The target is holo-[acyl-carrier-protein] synthase from Gemmatimonadota, possibly a single domain of it.

Target sequence: MAVIAIGLDVVEVARARGLLERHHDRILDRTLTPEERLYVDSLGDPAPAFAARLAAKEAVFKALQVFDGARTIGWRDIGVRRLGDGRPEAVLLGHAAAVVSRRDLTLHLSLSHSRDVAAAVAILEDAPRLGVS

Starting binder sequence: GLSDEEIMKELRSLNLNSEYDDELAEVLATMVKNPNDPEAQKEAEKRFEEIVAEHSDRAALLYEVFKQVVSSDSPNPEGFAQIARLFARYVQ

Predicted starting complex, target first:
């Protein structure tokens, strides 16, 4: 049996935009890694990509709750990186990495958004990553 | 600035129907974990239909997200293909 957990989350883009309007630098610094912030700030309209990152971080956070100590994982402990083909990849950092670092696990991440909402799925599997074996 | 508690509170208010997402995730995990258990599949599919019927607009978005997972070389492609087919029945 390979699947350990699935996390889902949906974020309303308009509400994410409200956070950006009220707090821009402060909210981005508290929730995004430096790499993520560079990407989001490069966009003409950052709100959909920001909403998608919030949804992704929450989905991953939920999937990791099967591990002891995961309740204190912070927003910046979970990064979202764009692969060369544009697909998202979850990066576990700091406490999140510590929680799962002792196991041979694969974390899949998928994101999509419309004009109004962003959604993310995180799937945690007990299987080696490609290229590790 | 915002404390971690204030950020968590404000960000949780962004999560539309968080309990719906959590319950749906549990149902989908059950389906993928038990591919050869027809009673588990039947019960999970029934629960899936009940959840999706309450929020059909959300189902279309989640369908697109799950289709991307199926395309990502998952080691359990049959289970995720089943999930994509279930969504397709309700998104049409």
């Amino acid at each position: 049996m390979a699947v350990i957990a699935i996390g889902l989350d949906v974020v309303e883009v308009a509400r994410a935009r409200g956070l950006l309007e009220r707090h821009h630098d402060r909210i981005l610094d508290r929730t995004l890694t430096p790499e993520e912030r560079l990407y989001v700030d490069s966009l003409g309209d950052p709100a959909p990509a920001f909403a998608a990152r919030l949804a992704a971080k929450e989905a991953v956070f939920k999937a990791l709750q099967v591990f002891d100590g995961a309740r204190t994982i912070g927003w910046r402990d979970i990064g979202v990186r764009r692969l060369g083909d544009g697909r998202p990849e979850a990066v576990l950092l700091g406490h999140a990495a510590a929680v799962v670092s002792r196991r041979d696990l694969t974390l899949h991440l998928s994101l999509s958004h419309s004009r109004d909402v962003a959604a993310a799925v995180a799937i945690l599997e007990d299987a080696p990553r490609l290229g590790v074996s | 600035g915002l404390s971690d508690e204030e950020i968590m509170k404000e960000l949780r208010s962004l999560n539309l129907n968080s309990e719906y997402d959590d319950e749906l995730a549990e149902v989908l995990a059950t389906m993928v974990k038990n591919p050869n258990d027809p009673e588990a599949q039947k019960e999970a599919e029934k629960r899936f239909e009940e959840i999706v019927a309450e929020h059909s607009d959300r189902a279309a978005l989640l369908y697109e997200v799950f289709k991307q997972v199926v395309s990502s070389d998952s080691p359990n492609p049959e289970g995720f293909a089943q999930i994509a087919r279930l969504f397709a029945r309700y998104v049409q």

All structures and binding effects described here are computed predictions, not measurements.

The first design carries Leu24Tyr, Leu28Met, Lys33Arg and Pro75Asp. In the starting binder, our baseline, Leu24 rests on target Leu8, Leu28 grazes target Ile6, Lys33 hydrogen-bonds to the target Ile4 backbone, and Pro75 meets target Glu125. When it comes to these mutations, predicted binding gets worse, and the baseline stays. Met28 reaches target Ile6 and Leu8, Arg33 bonds to the target backbone at Val3 and Ile4, and Asp75 shifts to target Met1. However, Tyr24 and binder Phe66 both lose their packing on target Leu8, which may outweigh the gains.

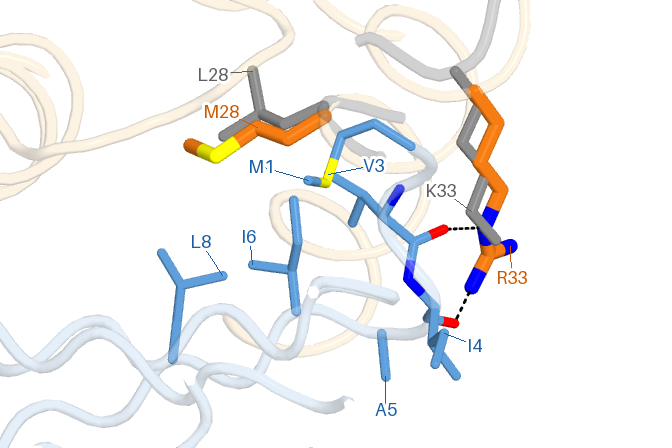
Lys33Arg and Leu28Met near target Val3, Ile4, Ile6 and Leu8, with old side chains gray, new ones orange and target residues blue. The close-ups each come from a single predicted structure, whose polar contacts are dashed; the description keeps to bonds found in a majority of the models.

Next come Leu24Phe in helix 2 and Phe66Tyr in helix 4. Both original residues touch target Leu8, and Phe66 also touches target Val121. In terms of predicted binding, the pair makes the binder inferior to the baseline and is dropped. Phe24 only skims Leu8, and Tyr66 has no stable target contact. This nonpolar strand surface may suit neither a ring at 24 nor a hydroxyl at 66.

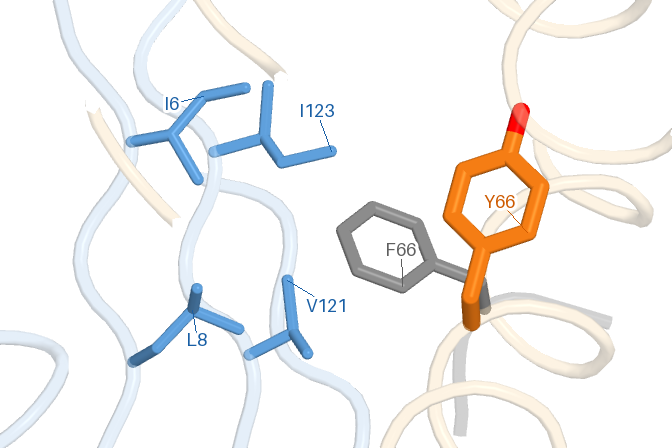
Phe66Tyr beside target Ile6, Leu8, Val121 and Ile123.

Asp21Arg and Asp22Gln replace two acids in helix 2. Asp21 lies on target Leu8, near the like charge of target Asp9, and Asp22 forms a salt bridge with target Lys62. Owing to these mutations, the modelled complex weakens greatly, and neither is kept. No reliable pose emerges, so the new contacts are unknown. Losing the bridge and bringing another positive charge near Lys62 are plausible causes.

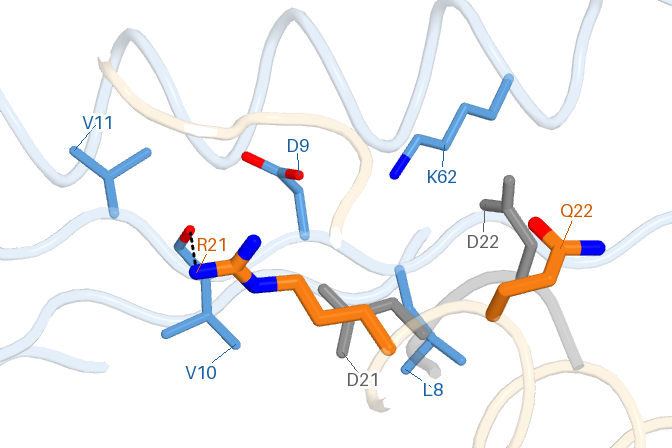
Asp21Arg and Asp22Gln with target Leu8, Asp9, Val10 and Lys62.

Leu14Glu and Leu16Val alter the end of helix 1 and the following loop. Leu14 contacts target Arg15 and Leu19, and Leu16 contacts target Glu12. If both are applied, binding is expected to stay about flat, so the baseline holds. Glu14 gains a salt bridge to Arg15 but gives up Leu19, and Val16 makes no lasting contact. The charge pair perhaps offsets the lost packing.

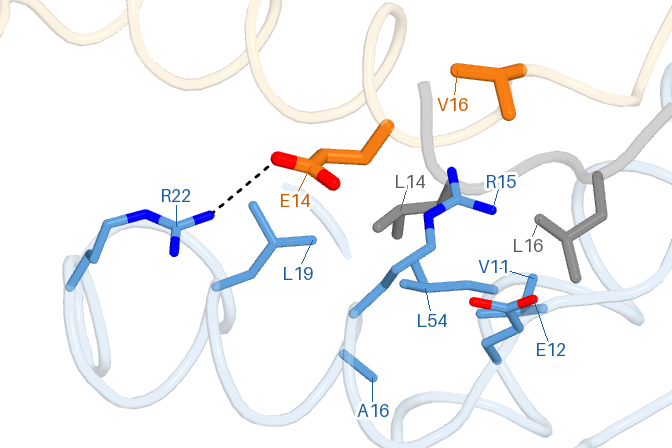
Leu14Glu and Leu16Val near target Glu12, Arg15 and Leu19.

The next design combines Met8Asp in helix 1 with Ala29Leu in helix 2. Met8 hardly reaches target Trp75, while Ala29 sits on target Ile6. According to the prediction, this variant binds better than the baseline, and it takes over that role. Asp8 forms a salt bridge with target Arg30, and Leu29 spreads across target Val3, Ala5 and Ile6. Either addition could explain the gain, which comes despite binder Lys33 losing its hydrogen bond to target Ile4.

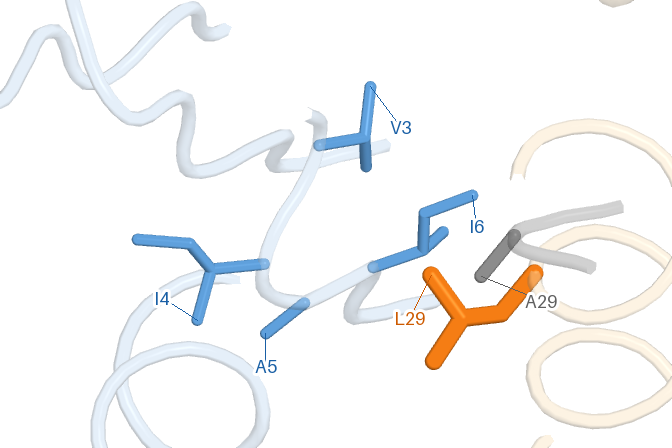
Ala29Leu against target Val3, Ile4, Ala5 and Ile6.

Leu14Ile is paired with Thr30Val. Leu14 now touches target Val11, Arg15 and Leu19, while Thr30 has no regular partner on the target. As for predicted binding, it stays roughly where it was, and the pair is set aside. Ile14 adds target Ala16 and Leu54, and Val30 remains out of contact. Position 14 seems tolerant, and extra contacts there bring no evident benefit.

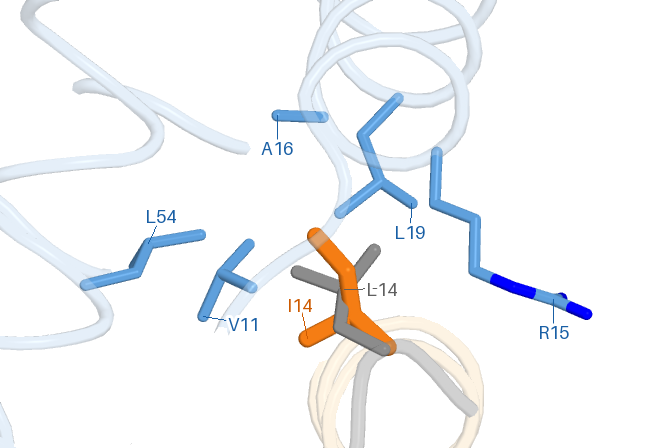
Leu14Ile among target Val11, Arg15, Ala16, Leu19 and Leu54.

Glu10Asp, Leu62Ala, Gln68Asn and Pro75Leu arrive together. Glu10 touches target Leu19 and pairs with target Arg22, Leu62 meets target Leu8, Gln68 hydrogen-bonds to target Ser110, and Pro75 rests on target Met1. The set presumably leaves binding on par with the baseline and is not adopted. Asp10 keeps its salt bridge and bonds to target His23, Ala62 still reaches Leu8, and Leu75 gains a backbone bond to target Glu125. The shorter Asn68 loses the Ser110 bond, so gains and losses may cancel.

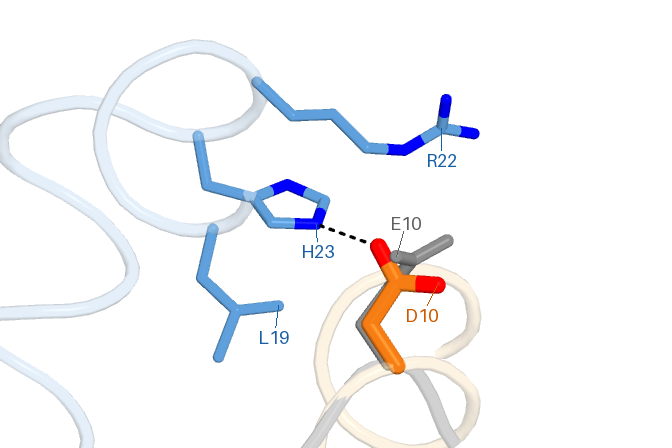
Glu10Asp facing target Leu19, Arg22 and His23.

The following design introduces Leu11Ile, Asn15Ala, Leu16Gly and Leu28Met. Leu11 in helix 1 nestles among target Ile27, Thr31, Leu54 and Trp75, while the other three only brush the target. Owing to this set, the predicted complex strengthens, and all four enter the baseline. Ile11 keeps the same partners, and Met28 remains marginal. In the loop, Ala15 settles on target Glu58, and the Gly16 backbone hydrogen-bonds to target Asp9. Smaller residues may let the loop sit closer, though no mutation is tested alone.

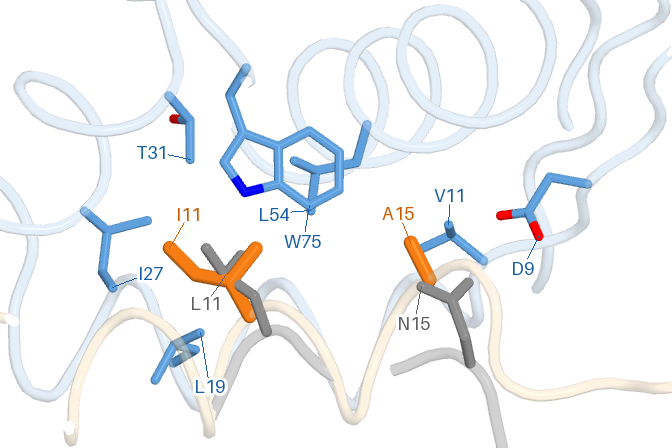
Leu11Ile and Asn15Ala with target Asp9, Ile27, Thr31, Leu54 and Trp75.

Leu2Glu, Arg12Asn, Asp22Trp and Leu62Val follow. Leu2 touches target His23, Arg12 pairs with target Glu58 and leans on target Trp75, Asp22 pairs with target Lys62, and Leu62 covers target Leu8 and Val10. With these applied, binding is predicted to go down, and the baseline remains. Glu2 preserves the old contacts, but Asn12 and Trp22 each forfeit a salt bridge, and Val62 scarcely reaches the target. Since alanine was tolerated at 62 in an earlier combination, the lost bridges are the likelier cause.

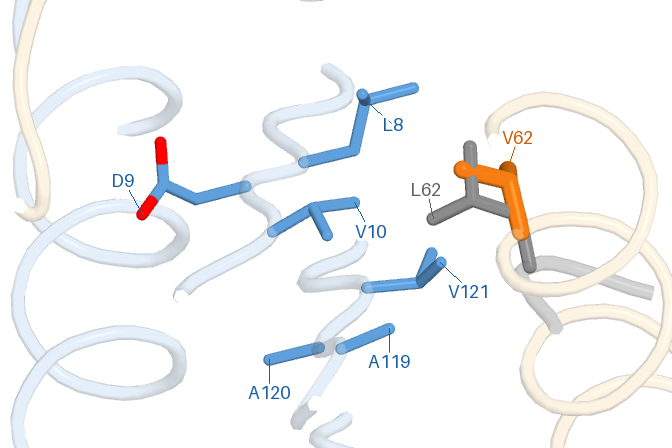
Leu62Val opposite target Leu8, Val10 and Val121.

Leu29Trp comes with Arg58Glu. Leu29 lies over target Ala5 and Ile6, and Arg58 in helix 4 lies against target Val10. The prediction has this variant binding worse than the baseline, so it is discarded. Trp29 covers target Val3, Ile4 and Ala5, but both it and binder Ala25 lose Ile6, while Glu58 has no consistent target contact. The large ring may hold helix 2 away from Ile6, although Arg58Glu could also contribute.

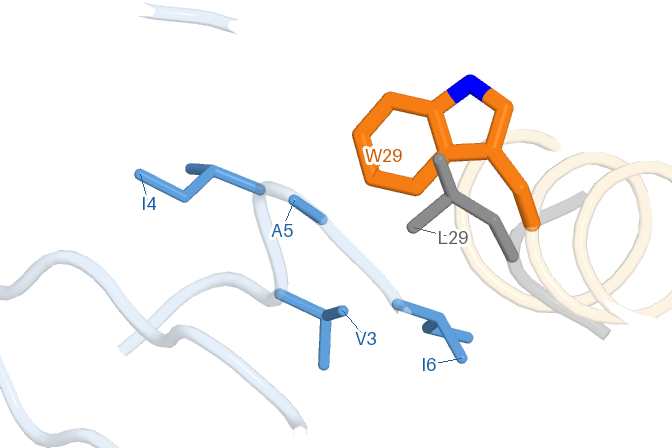
Leu29Trp over target Val3, Ile4, Ala5 and Ile6.

Ile7Leu and Phe80Tyr affect helices 1 and 5. Ile7 contacts target His23, Arg26, Ile27 and Arg30, and Phe80 contacts target Val3 and Ile123. When it comes to this pair, predicted binding stays about where it was, as does the baseline. Both replacements keep their partners, probably because size and character change little. Tyr80 adds a hydrogen bond to target Glu125 without apparent reward.

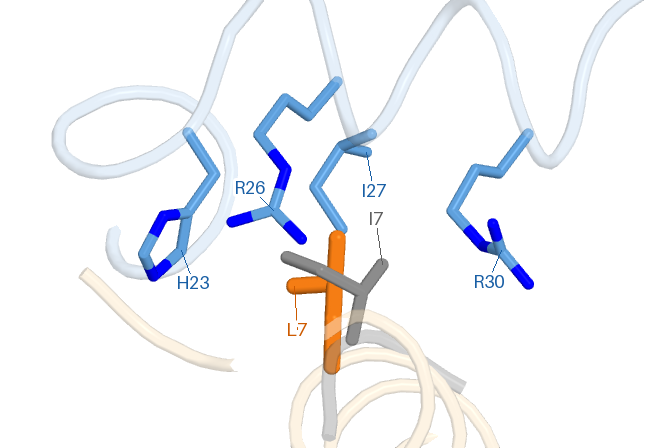
Ile7Leu against target His23, Arg26, Ile27 and Arg30.

Another design carries Asp8Glu, Asp21Asn, Lys33Gln and Ala88Gly. Asp8 pairs with target Arg30, Asp21 sits near target Asp9 and bonds to the target Val10 backbone, Lys33 touches target Ile4, and Ala88 has no stable target contact. In terms of predicted binding, the result is on par with the baseline and is not retained. Glu8 keeps the bridge, Gln33 bonds to the target Val3 backbone, and Gly88 stays clear. Asn21 trades the Val10 bond for one to Asp9, suggesting that position 21 needs no charge.

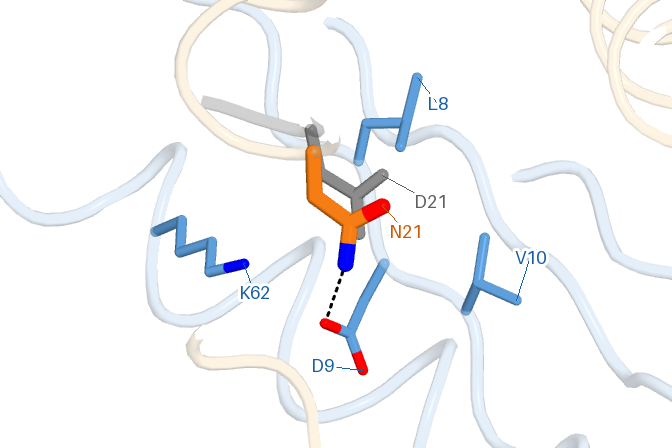
Asp21Asn near target Leu8, Asp9, Val10 and Lys62.

Arg12Lys is combined with Val65Phe. Arg12 engages target Glu58 and Trp75. Val65 in helix 4 lies on the target strands at Ser110 to Ser112 and Ala119 to Val121, with a backbone hydrogen bond to Ser110. Owing to these mutations, the modelled complex weakens, and the baseline stands. Lys12 keeps the salt bridge but loses Trp75. Phe65 keeps its neighbors but loses the backbone bond, and binder Leu61 slips off target Ala118 and Ala119. The ring may be too bulky for such close packing.

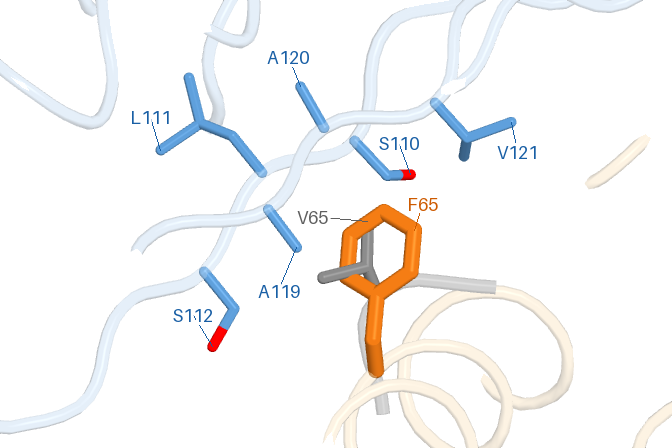
Val65Phe on target Ser110 to Ser112 and Ala119 to Val121.

Asp4Asn and Ile11Arg both fall in helix 1. Asp4 forms salt bridges with target Arg26 and Arg30, and Ile11 occupies the patch around target Ile27 and Trp75. If both are applied, binding is expected to stay about flat, so neither is carried forward. Asn4 makes only a hydrogen bond to Arg30. Arg11 leaves Ile27, lies along target Phe61 and Trp75, and pairs with target Glu58. Its long, flexible chain apparently finds enough new partners to compensate.

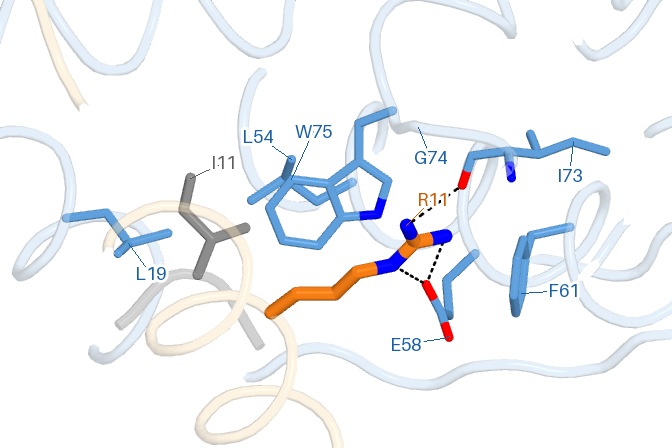
Ile11Arg with target Glu58, Phe61, Ile73 and Trp75.

Ile7Glu and Leu24Ile come next. Ile7 lies against target His23, Arg26, Ile27 and Arg30, and Leu24 against target Leu8. According to the prediction, the variant binds worse than the baseline, and it is dropped. Ile24 still meets Leu8. Glu7 forms salt bridges with both arginines but abandons His23 and Ile27. Solvent-exposed charge pairs may be a poor exchange for that packing, though the isoleucine may share the blame.

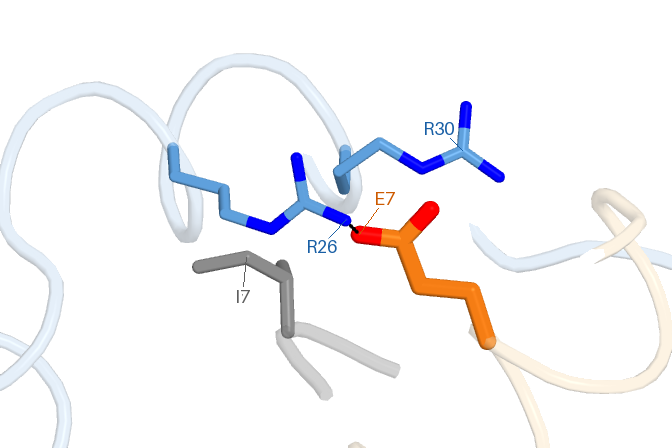
Ile7Glu near target Arg26 and Arg30, with the old binder laid onto the new pose.

Ile11Tyr is tried with Leu29Trp. Ile11 touches target Ile27, Thr31, Leu54 and Trp75, and Leu29 touches target Ala5 and Ile6. With this pair, predicted binding gets much worse, and the baseline is unchanged. Tyr11 exchanges Leu54 for target Leu19, Trp29 again displaces the Ile6 contacts, and binder Gln68 loses its bond to target Ser110. Two rigid rings may disturb how the binder seats, but the contacts do not fully explain so large a drop.

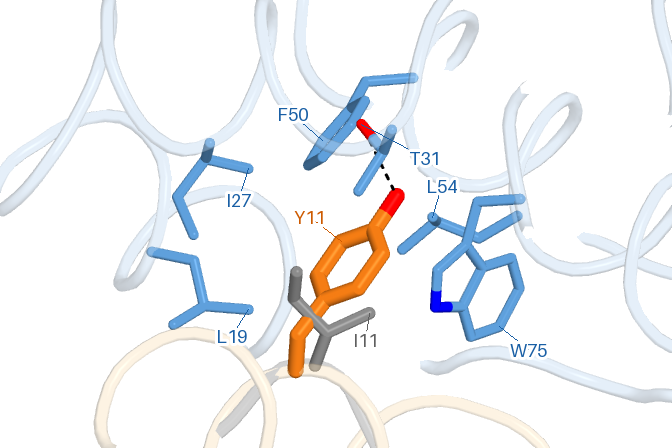
Ile11Tyr among target Leu19, Ile27, Thr31, Leu54 and Trp75.

Leu29Lys is paired with Leu61Ile. Leu29 rests on target Ala5 and Ile6, and Leu61 in helix 4 on target Val117, Ala118 and Ala119. In terms of predicted binding, the pair makes the binder superior to the baseline, which it replaces. Lys29 keeps Ile6, presumably through its hydrocarbon stem. Ile61 spans two target strands, touching Ser112, His113, Val117 and Ala119. Binder Phe66 regains target Val121, and binder Gln68 bonds to the target Leu111 backbone. Helix 4 may sit better, though the two mutations cannot be separated.

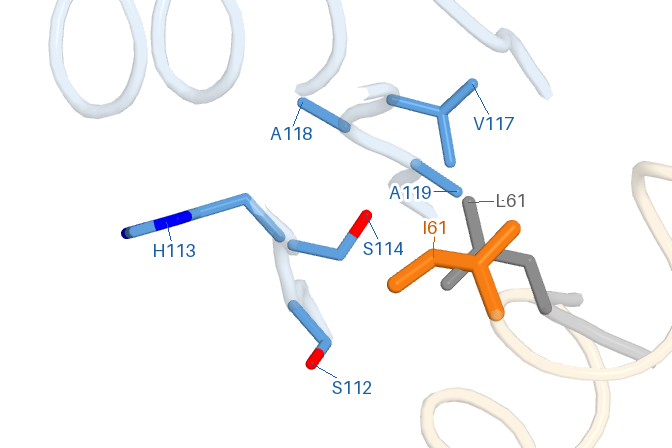
Leu61Ile beside target Ser112, His113, Val117 and Ala119.

Ile7Trp, Val65Thr, Phe66Asn and Asp73Arg make up the next design. Ile7 touches target Ile27 and its neighbors, Val65 sits on the target strands around Leu111 and Ala119, Phe66 meets target Val121, and Asp73 grazes target His108. Owing to these mutations, the predicted complex weakens sharply, and none is kept. Trp7 loses Ile27, Thr65 bonds to target Ser112 but loses Leu111 and Ala119, and Asn66 nearly leaves Val121. Arg73 remains peripheral. Thinning several hydrophobic contacts at once is the likely cost.

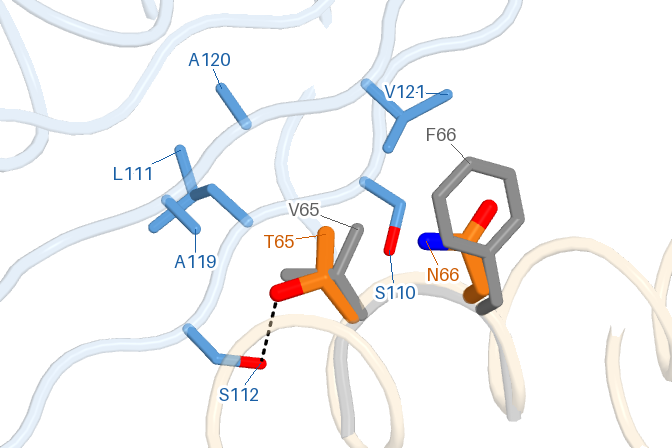
Val65Thr and Phe66Asn facing target Ser110 to Ser112 and Ala119 to Val121.

The best design overall is the baseline reached with Leu29Lys and Leu61Ile, and it is predicted to bind far better than the start. Its mutations from the starting binder are Met8Asp, Leu11Ile, Asn15Ala, Leu16Gly, Leu28Met, Ala29Lys and Leu61Ile.

Final binder sequence: GLSDEEIDKEIRSLAGNSEYDDELAEVMKTMVKNPNDPEAQKEAEKRFEEIVAEHSDRAAILYEVFKQVVSSDSPNPEGFAQIARLFARYVQ

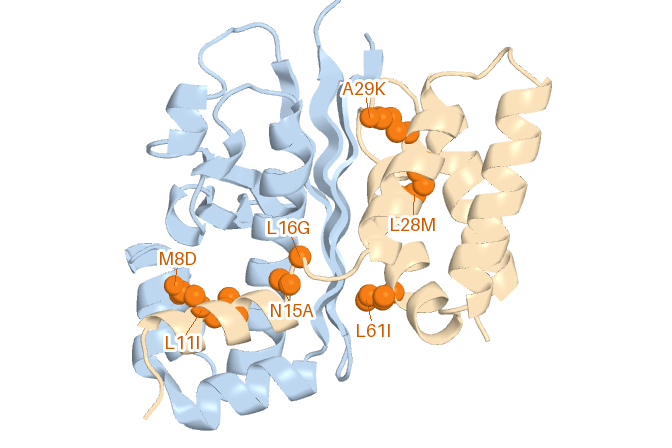
The whole final complex, with the target pale blue, the binder pale orange and side chains that differ from the start as orange spheres.

The predictions favor a binder that covers both the target's helices and its strands, although every mutation was judged in combination. On the helical side, they favor isoleucine or leucine at binder position 7 against target Ile27, and isoleucine at 11 against target Trp75, with arginine tolerated at 11 in one pairing. Around this core, binder acids at 4, 8, 10 and 22 meet target Arg26, Arg30, Arg22 and Lys62, and binder Arg12 meets target Glu58. Small residues at 15 and 16 appear to suit the loop near target Asp9.

On the strands, the predictions favor binder Leu24 on target Leu8, a slender chain at 29 on target Ile6, and compact, branched Ile61 and Val65 near target Ser112 and Ala119, with binder Phe66 on target Val121. They disfavor combinations that put rings at binder positions 7, 11, 24, 29 or 65, add polarity at 7 or 66, or remove the acid at 22. Extra salt bridges and hydrogen bonds bring no predicted gain in the designs where they cost hydrophobic packing.